# Designing a minibinder for an NAD(P)H dehydrogenase

The target is an actinomycete NAD(P)H dehydrogenase (quinone), an enzyme that reduces quinones. Its binding site includes a loop around Thr9, a polar helical stretch around Gln148 and a largely nonpolar patch around Leu239 and Phe246.

Target sequence: MSVVITGATGQLGRLVVEDLLVGGLPADQITATGRDTAKLADLSARGVSTARADFEDPASLKAAFRGADILLLVSSSEVGKRVDQHRNAVEAAEDAGVGHIVYTSVLGATESSLVLAPEHKATEEIILASGLTHTLLRNGWYSENYEQQLHQARETGTLLTSAGAGRVASASRPDYAAAAAAVLRDPAAHADAVYELSGDTAWTFDELAAAMAQALGREVALTNVTPEEHEAVLTGAGLDEGTARFVVGLDTGTREGELSSTTGELSRLIGRPTTPLVETLTTLV

Starting binder, 64 residues: KYLTFSEAIELFDKRIKDFSPDARQKLSFSFDYWYFFYVFDFDDEFDEEEVEEFIDSFFEKFNR

In silico complex, binder last:
């Protein structure tokens, strides 16, 4: 079996490779890919094959995917460019004769109002149109996405949000990686499946503040404001309008319930409860 | 030698240590958000030299 993984220079992709190795997949059956293979040297030293895969260079993609039984397409981080980049990857997978494509999508991709969802939806449509056997992993929110706010809470003792009473069913990045690895180990069991993956517990920002306080060993006061007040605080503190609107927009999605679904599918795929929020935050301190 | 998010912020704070307290607070706040949401990619990691280049780009962008 030959498994090819895109984005292996990144945190999610690395964790998938690690999970496969710990699970006993022979290192020489794994091809870890990224734009800069020098960043994969540690994996290469452990016997993992490496290859350059640049979403802007279709020839590199076709070469990297050659002979793959299964491909994990970790979504690109380049918002605004990634639909075209993913199209290049899906076409290269077809040309290379890849047997099965697994794509890291987003929770509720077809119906979500999250700013990130349209590109994931478009990518899913490209995959479906290709006719490739596929598995769609619609990942919910990472608990690690609160690392920046954890840093602010450490410095100021406050957590600022406009999420209101919104809940987040987050899981750890290793939890989502373990789900991808589970599919890659037994692809036939997951052929043409769509999984809505989220954490076991939907927490509030009061609970986030408490988890931060525990992880930091100091009090953290929640400041829950309107979206308009949130943007004003951010810009008044020096943030540019574009970044402020993006940050407020994520909290608006949270307020609207877009991150709150507790499907149980992630914990079932990985065969264990998802990682508690406070445990993940403690690793970030 | 890839830097954590916190280590990148520490590097930035060191670069601005001689600014006024008010300027340091505003610059650190702005870099913190900008770096996390536009540069610090969950899928990519950066060494110290790369982070220094991002800090230079931040100052160019904001005329500092």
């Amino acid at each position: 079996m030959s498994v090819v993984i895109t984005g292996a220079t990144g945190q999610l992709g690395r964790l998938v490779v690690e999970d496969l190795l710990v699970g006993g997949l022979p290192a020489d059956q794994i091809t870890a890919t990224g734009r800069d293979t020098a960043k994969l040297a540690d994996l290469s030293a452990r016997g993992v094959s490496t290859a350059r895969a640049d979403f802007e260079d279709p020839a590199s993609l076709k070469a990297a995917f050659r002979g793959a039984d299964i491909l994990l397409l970790v979504s690109s981080s380049e918002v605004g460019k990634r639909v075209d980049q993913h199209r290049n990857a899906v076409e290269a997978a077809e040309d290379a004769g890849v047997g099965h494509i697994v794509y890291t999508s987003v929770l509720g991709a077809t119906e979500s109002s999250l700013v990130l969802a349209p590109e994931h939806k478009a990518t899913e449509e490209i995959i479906l149109a290709s006719g490739l056997t596929h598995t769609l992993l619609r990942n919910g929110w990472y608990s690690e996405n609160y690392e920046q706010q954890l840093h602010q809470a450490r410095e100021t003792g406050t957590l600022l949000t406009s999420a209101g009473a919104g809940r987040v069913a987050s899981a750890s990045r290793p939890d989502y990686a373990a789900a991808a690895a589970a599919v890659l180990r037994d692809p036939a069991a997951h052929a043409d499946a769509v999984y809505e993956l989220s954490g076991d517990t939907a927490w509030t920002f009061d609970e986030l503040a408490a988890a931060m306080a525990q992880a930091l060993g100091r009090e953290v006061a929640l400041t829950n404001v309107t979206p308009e007040e949130h943007e004003a605080v951010l810009t008044g503190a020096g943030l540019d309008e574009g970044t402020a609107r993006f940050v407020v927009g994520l909290d608006t999605g949270t307020r609207e319930g877009e991150l709150s679904s507790t499907t149980g599918e992630l914990s079932r795929l990985i065969g264990r409860p998802t990682t508690p929020l406070v445990e993940t935050l403690t690793t970030l301190v | 030698k890839y830097l954590t998010f916190s280590e990148a912020i520490e590097l930035f704070d060191k670069r601005i240590k001689d600014f006024s307290p008010d300027a340091r607070q505003k610059l650190s706040f702005s870099f913190d958000y900008w770096y996390f949401f536009y540069v610090f990619d969950f899928d990519d990691e950066f060494d110290e030299e790369e982070v220094e280049e991002f800090i230079d780009s931040f100052f160019e962008k904001f005329n500092r």

All structures and binding outcomes here are computed, and none has been measured. Each mutant is built from the current lead, initially the starting binder, and compared with it. Changes always refer to binder residues.

## 1. F5Y/Y33Q/D44E

Q: How does F5Y/Y33Q/D44E compare with the start?

A: It comes out far behind in the prediction and is dropped. The model cannot place it reliably. In the lead, Phe5 rests on target Glu147, Gln148 and His151, Tyr33 covers target Leu234, Leu239 and Val247, and Asp44 hydrogen-bonds to target Thr9. Losing the ring over that nonpolar patch is a plausible cost, though any of the changes could contribute.

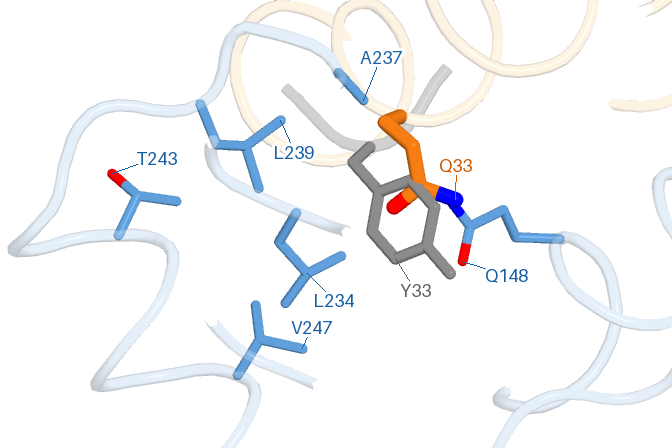
Y33Q near target Leu234, Leu239 and Val247, with the old side chain gray, the new one orange and target residues blue. The close-ups each come from a single predicted structure, whose polar contacts are dashed; the text goes by what most predictions agree on, which may be fewer bonds.

## 2. S6K/K61R/F62K

Q: What does S6K/K61R/F62K do?

A: Computed binding goes up, and this mutant becomes the current lead. Lys61 had no stable contact, whereas Arg61 forms a salt bridge with target Asp240. Phe62 only grazed that aspartate, while Lys62 hydrogen-bonds to the backbone of target Gly238. These gains may outweigh placing Lys6 near the like-charged target Arg154.

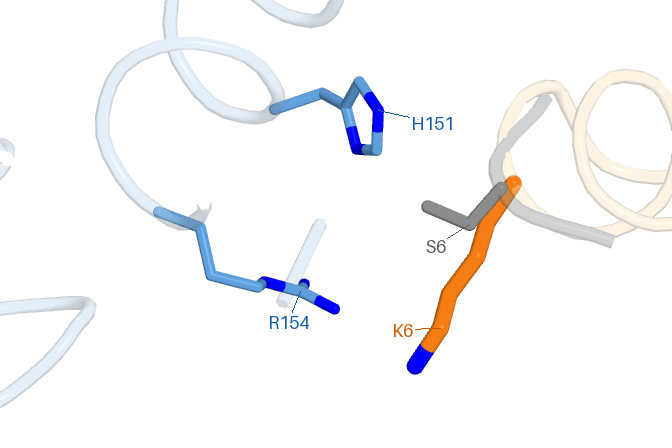
S6K beside target His151 and Arg154.

## 3. K6I/F29A/W34K/E50D

Q: What follows from K6I/F29A/W34K/E50D?

A: The mutant scores far below the current lead, with no dependable modelled pose. Alanine removes the Phe29 ring from target Gln152, Leu234, Ala237 and Leu239, and shortening Glu50 may strain its salt bridge to target Lys39. Lys6 and Trp34 offered little direct contact to lose.

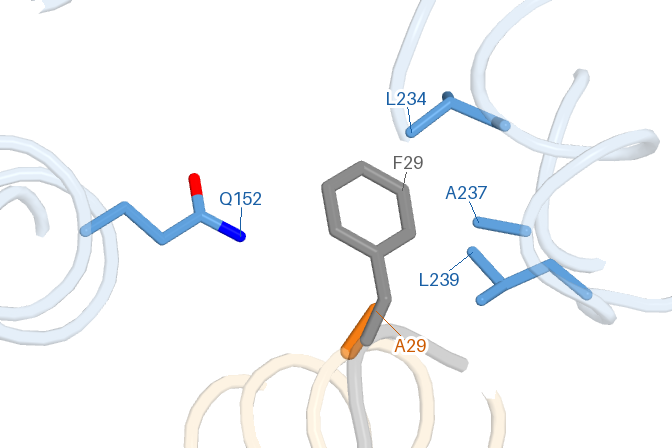
F29A with target Gln152, Leu234, Ala237 and Leu239.

## 4. F36T/F37N/D43A/F46L

Q: How does F36T/F37N/D43A/F46L fare?

A: Computed binding goes down sharply, and the binder shifts position. Thr36 keeps target Gln148 but loses Asn145 and Glu147. Phe37 lay against target Phe246, Val247 and Leu250, a patch that polar Asn37 hardly reaches. Ala43 lacks the earlier backbone hydrogen bond to target Gln11, and position 46 stays peripheral. Lost nonpolar packing probably contributes.

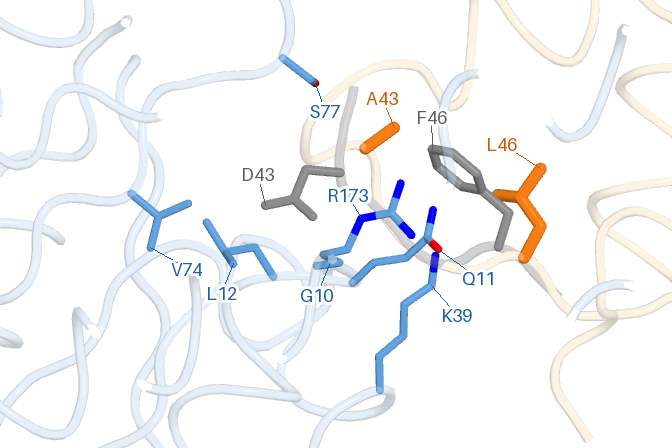
D43A/F46L near target Gly10, Gln11, Lys39 and Ser77.

## 5. F29W/S30T/D32L

Q: What is the effect of F29W/S30T/D32L?

A: These changes are expected to hurt badly, and the binder's placement becomes uncertain. Tryptophan may be too large for Phe29's place by target Leu234. Thr30 adds a branch where serine met target Leu239, and Leu32 puts hydrocarbon beside the polar target residues Gln148, His151 and Gln152.

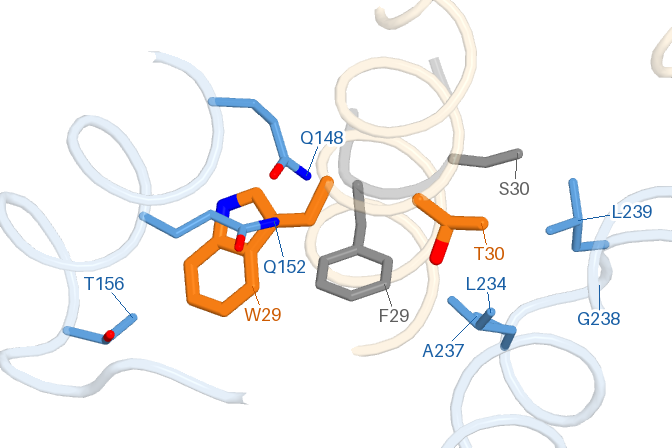
F29W/S30T near target Gln152, Leu234, Ala237 and Leu239.

## 6. K6M/D32N/Y33W

Q: Where does K6M/D32N/Y33W land?

A: It is about level in the prediction, so the lead stays. Met6 removes the charge near target Arg154 and leans on target His151, to which Asn32 now hydrogen-bonds. Trp33 keeps target Leu239 and Val247 but trades Leu234 for Gln149. Another aromatic ring seems tolerable here, although the new contacts bring no net gain.

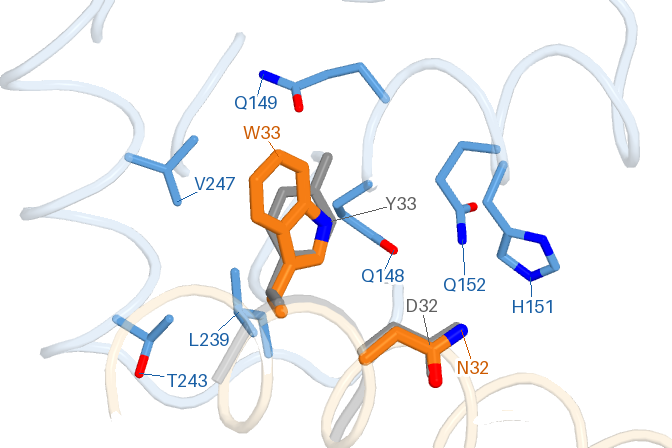
Y33W/D32N with target Gln149, His151, Leu239 and Val247.

## 7. Y38F/F42Y/R61M

Q: What happens with Y38F/F42Y/R61M?

A: Computed binding is essentially unchanged, and the mutant is set aside. Phe38 keeps target Thr243 but loses Phe246. The ring at 42 moves from target Ser77, Val79 and Leu116 to Tyr142. Met61 gives up the salt bridge to target Asp240, suggesting that this bridge is dispensable unless the other changes compensate.

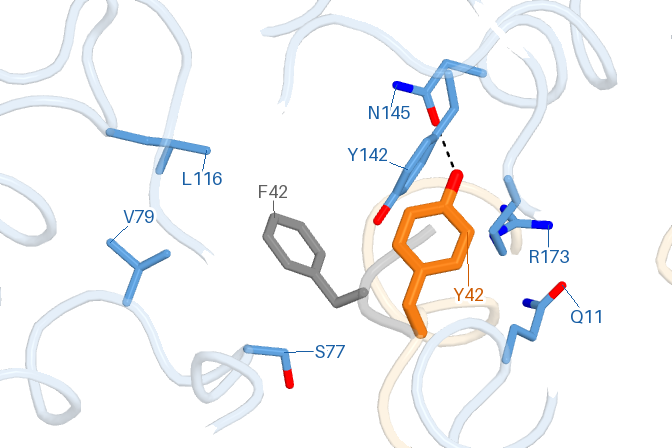
F42Y among target Ser77, Val79, Leu116 and Tyr142.

## 8. K26I/S30A/D44E/E45L

Q: How does K26I/S30A/D44E/E45L compare?

A: It falls far behind in the prediction, without a trustworthy pose. In the lead, Lys26 and Ser30 touch target Gly238 and Leu239 respectively, Asp44 skims target Thr9, and Glu45 forms a salt bridge with target Arg14. Leucine cannot keep that bridge, but the loss in computed binding cannot be assigned to one change.

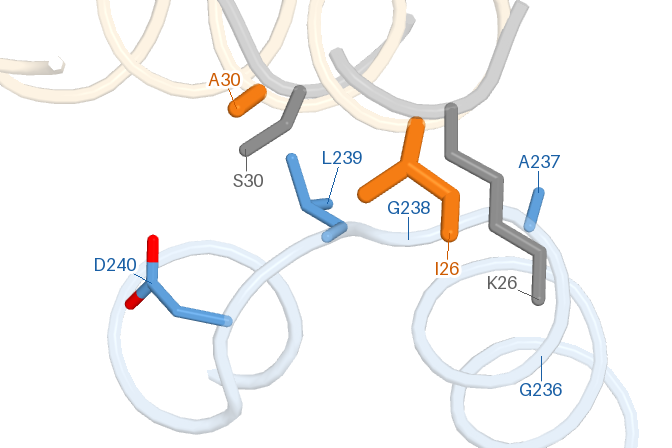
K26I/S30A, laid onto the earlier design's pose, near target Gly238 and Leu239.

## 9. I9L/D32F/F42M

Q: What does I9L/D32F/F42M do?

A: Computed binding drops steeply, and no convincing arrangement emerges. Leu9 reshapes a side chain resting on target His151, and Met42 removes the ring beside target Val79 and Leu116. Phe32, like Leu32 earlier, cannot offer side-chain hydrogen bonds to its polar surroundings, which may be part of the cost.

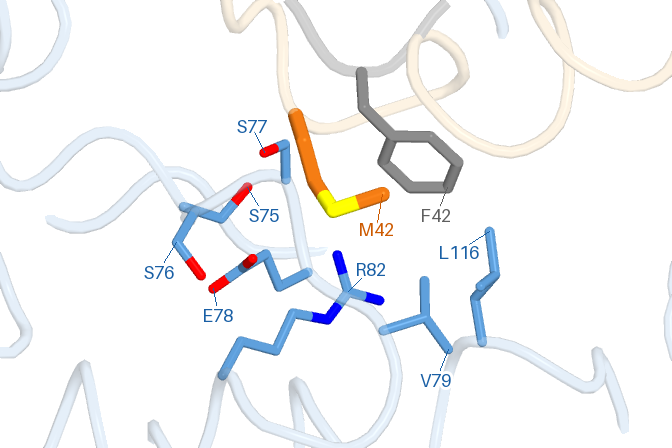
F42M near target Ser77, Val79 and Leu116.

## 10. S30V/F36M/F37V/E45L

Q: What comes of S30V/F36M/F37V/E45L?

A: It comes out ahead in the prediction and becomes the current lead, in a shifted pose. Val30 extends serine's contact with target Leu239 to Ala237 and Gly238. Met36 keeps target Gln148 and reaches Val247, while Val37 sits on target Thr243 and Phe246. Unlike the earlier threonine and asparagine, both remain nonpolar, which may suit this patch.

Leu45 trades the salt bridge for packing along target Thr9, Gly10, Gln11 and Arg14, plus a backbone hydrogen bond to Thr9. E45L also appeared in mutant 8, so the accompanying changes evidently matter.

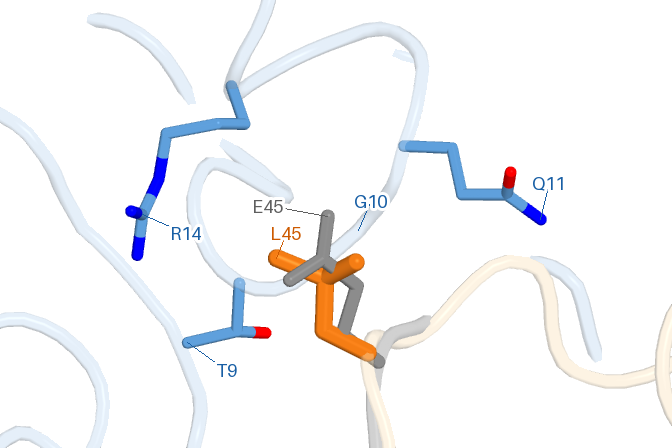
E45L against target Thr9, Gly10, Gln11 and Arg14.

## 11. V30I/D32E/V39P/L45I

Q: How does V30I/D32E/V39P/L45I fare?

A: Its predicted binding scores well below the current lead's. Ile30 retains only target Gly238, and Ile45 loses target Gly10 and the backbone bonds to Thr9 and Lys39. Pro39 replaces a valine that scarcely met the target, but may distort the binder's second helix. Glu32 adds a hydrogen bond to target Gln148, which does not rescue the mutant.

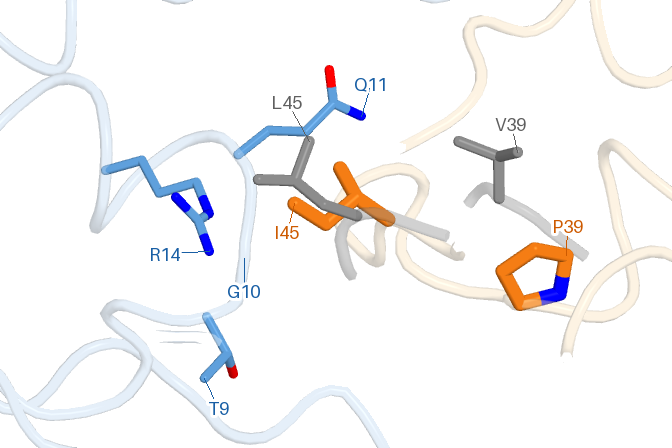
L45I/V39P near target Thr9, Gly10, Gln11 and Arg14.

## 12. F5N/K6R/V30P

Q: What is the effect of F5N/K6R/V30P?

A: The set is expected to hurt greatly, and the model finds no reliable fit. Asn5 removes the ring lying on target Glu147, Gln148 and His151, while Arg6 keeps the charge at a marginal contact. Proline may disrupt the helix that presents Val30 to target Ala237, Gly238 and Leu239.

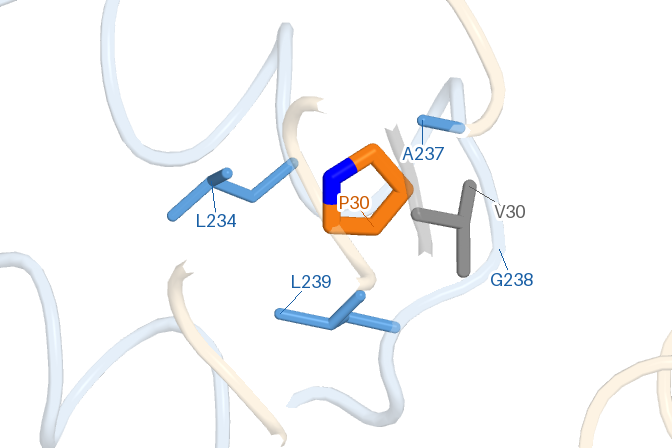
V30P beside target Ala237, Gly238 and Leu239.

## 13. F40I/D41K

Q: Where does F40I/D41K land?

A: Computed binding rises, making it the current lead. Ile40 loses phenylalanine's contact with target Leu116 but keeps Trp141, Asn145 and Phe246. Asp41 only brushed the target, whereas Lys41 packs against its Val79 and Phe246. Lysine's long hydrocarbon stem may suit these nonpolar neighbours, though neither change is tested alone.

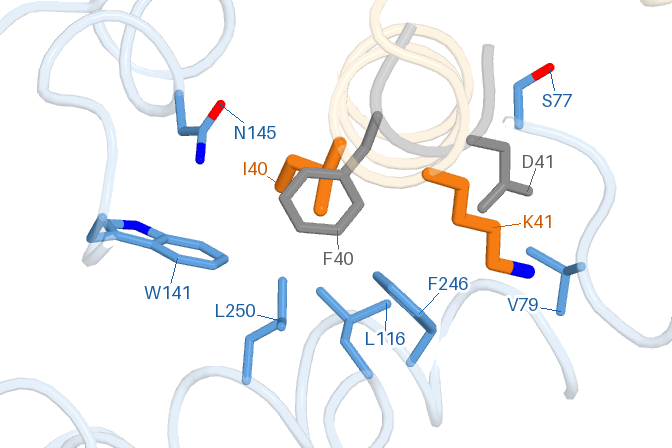
F40I/D41K with target Val79, Trp141, Asn145 and Phe246.

## 14. Y2L/V39D/F42T

Q: What happens with Y2L/V39D/F42T?

A: It ends up far behind in the prediction, with its position unresolved, and is dropped. Leu2 lacks the hydroxyl of Tyr2, which hydrogen-bonds to the backbone of target Lys39. Asp39 adds charge at a glancing contact, and Thr42 removes the ring from target Ser77. Any of these could contribute.

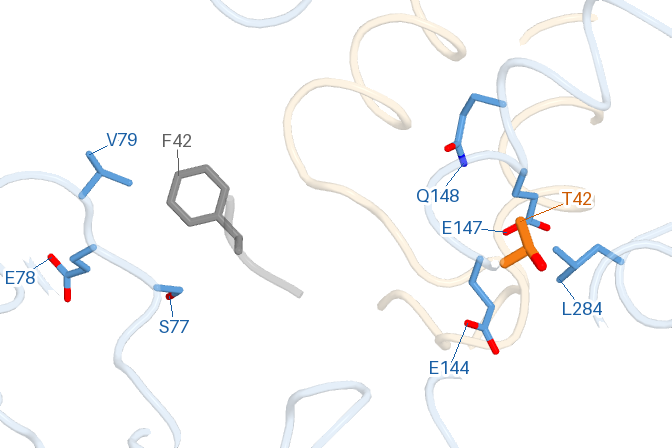
F42T, laid onto the earlier design's pose, near target Ser77, Glu78 and Val79.

## What this target wants from a binder

The best design is mutant 13, carrying S6K/S30V/F36M/F37V/F40I/D41K/E45L/K61R/F62K. It comes out far ahead of the start in the prediction, with a confidently modelled interface.

Final binder: KYLTFKEAIELFDKRIKDFSPDARQKLSFVFDYWYMVYVIKFDDLFDEEEVEEFIDSFFERKNR

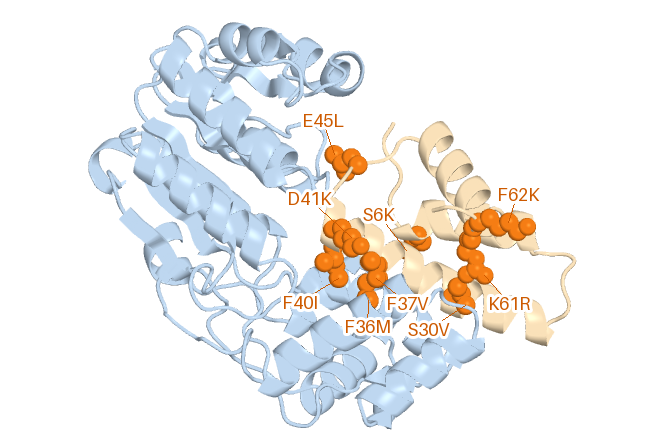
The final complex, with the target pale blue, the binder pale orange and side chains that differ from the start as orange spheres.

Because changes came in groups, individual preferences are inferences. The predictions favor a nonpolar face on the binder's second helix. Phe29, Val30 and an aromatic residue at 33 cover the target surface from Leu234 to Leu239. Met36, Val37, Ile40 and the stem of Lys41 pack around target Phe246 and Val247, so large rings are not needed throughout.

Position 32 appears to need a short polar side chain, aspartate or asparagine, facing target His151 and Gln152. The predictions also favor keeping Phe5 and Ile9 on target His151 and a ring at 42. Asp43 and Leu45 hold the target's Thr9–Gln11 loop through packing and backbone hydrogen bonds, and Glu50 pairs with target Lys39.

The changes to avoid are those seen only in mutants with much weaker computed binding: replacing Phe5 or Phe29, removing the ring at 33 or 42, making 32 nonpolar, putting small polar residues at 36 and 37, or placing proline in the second helix.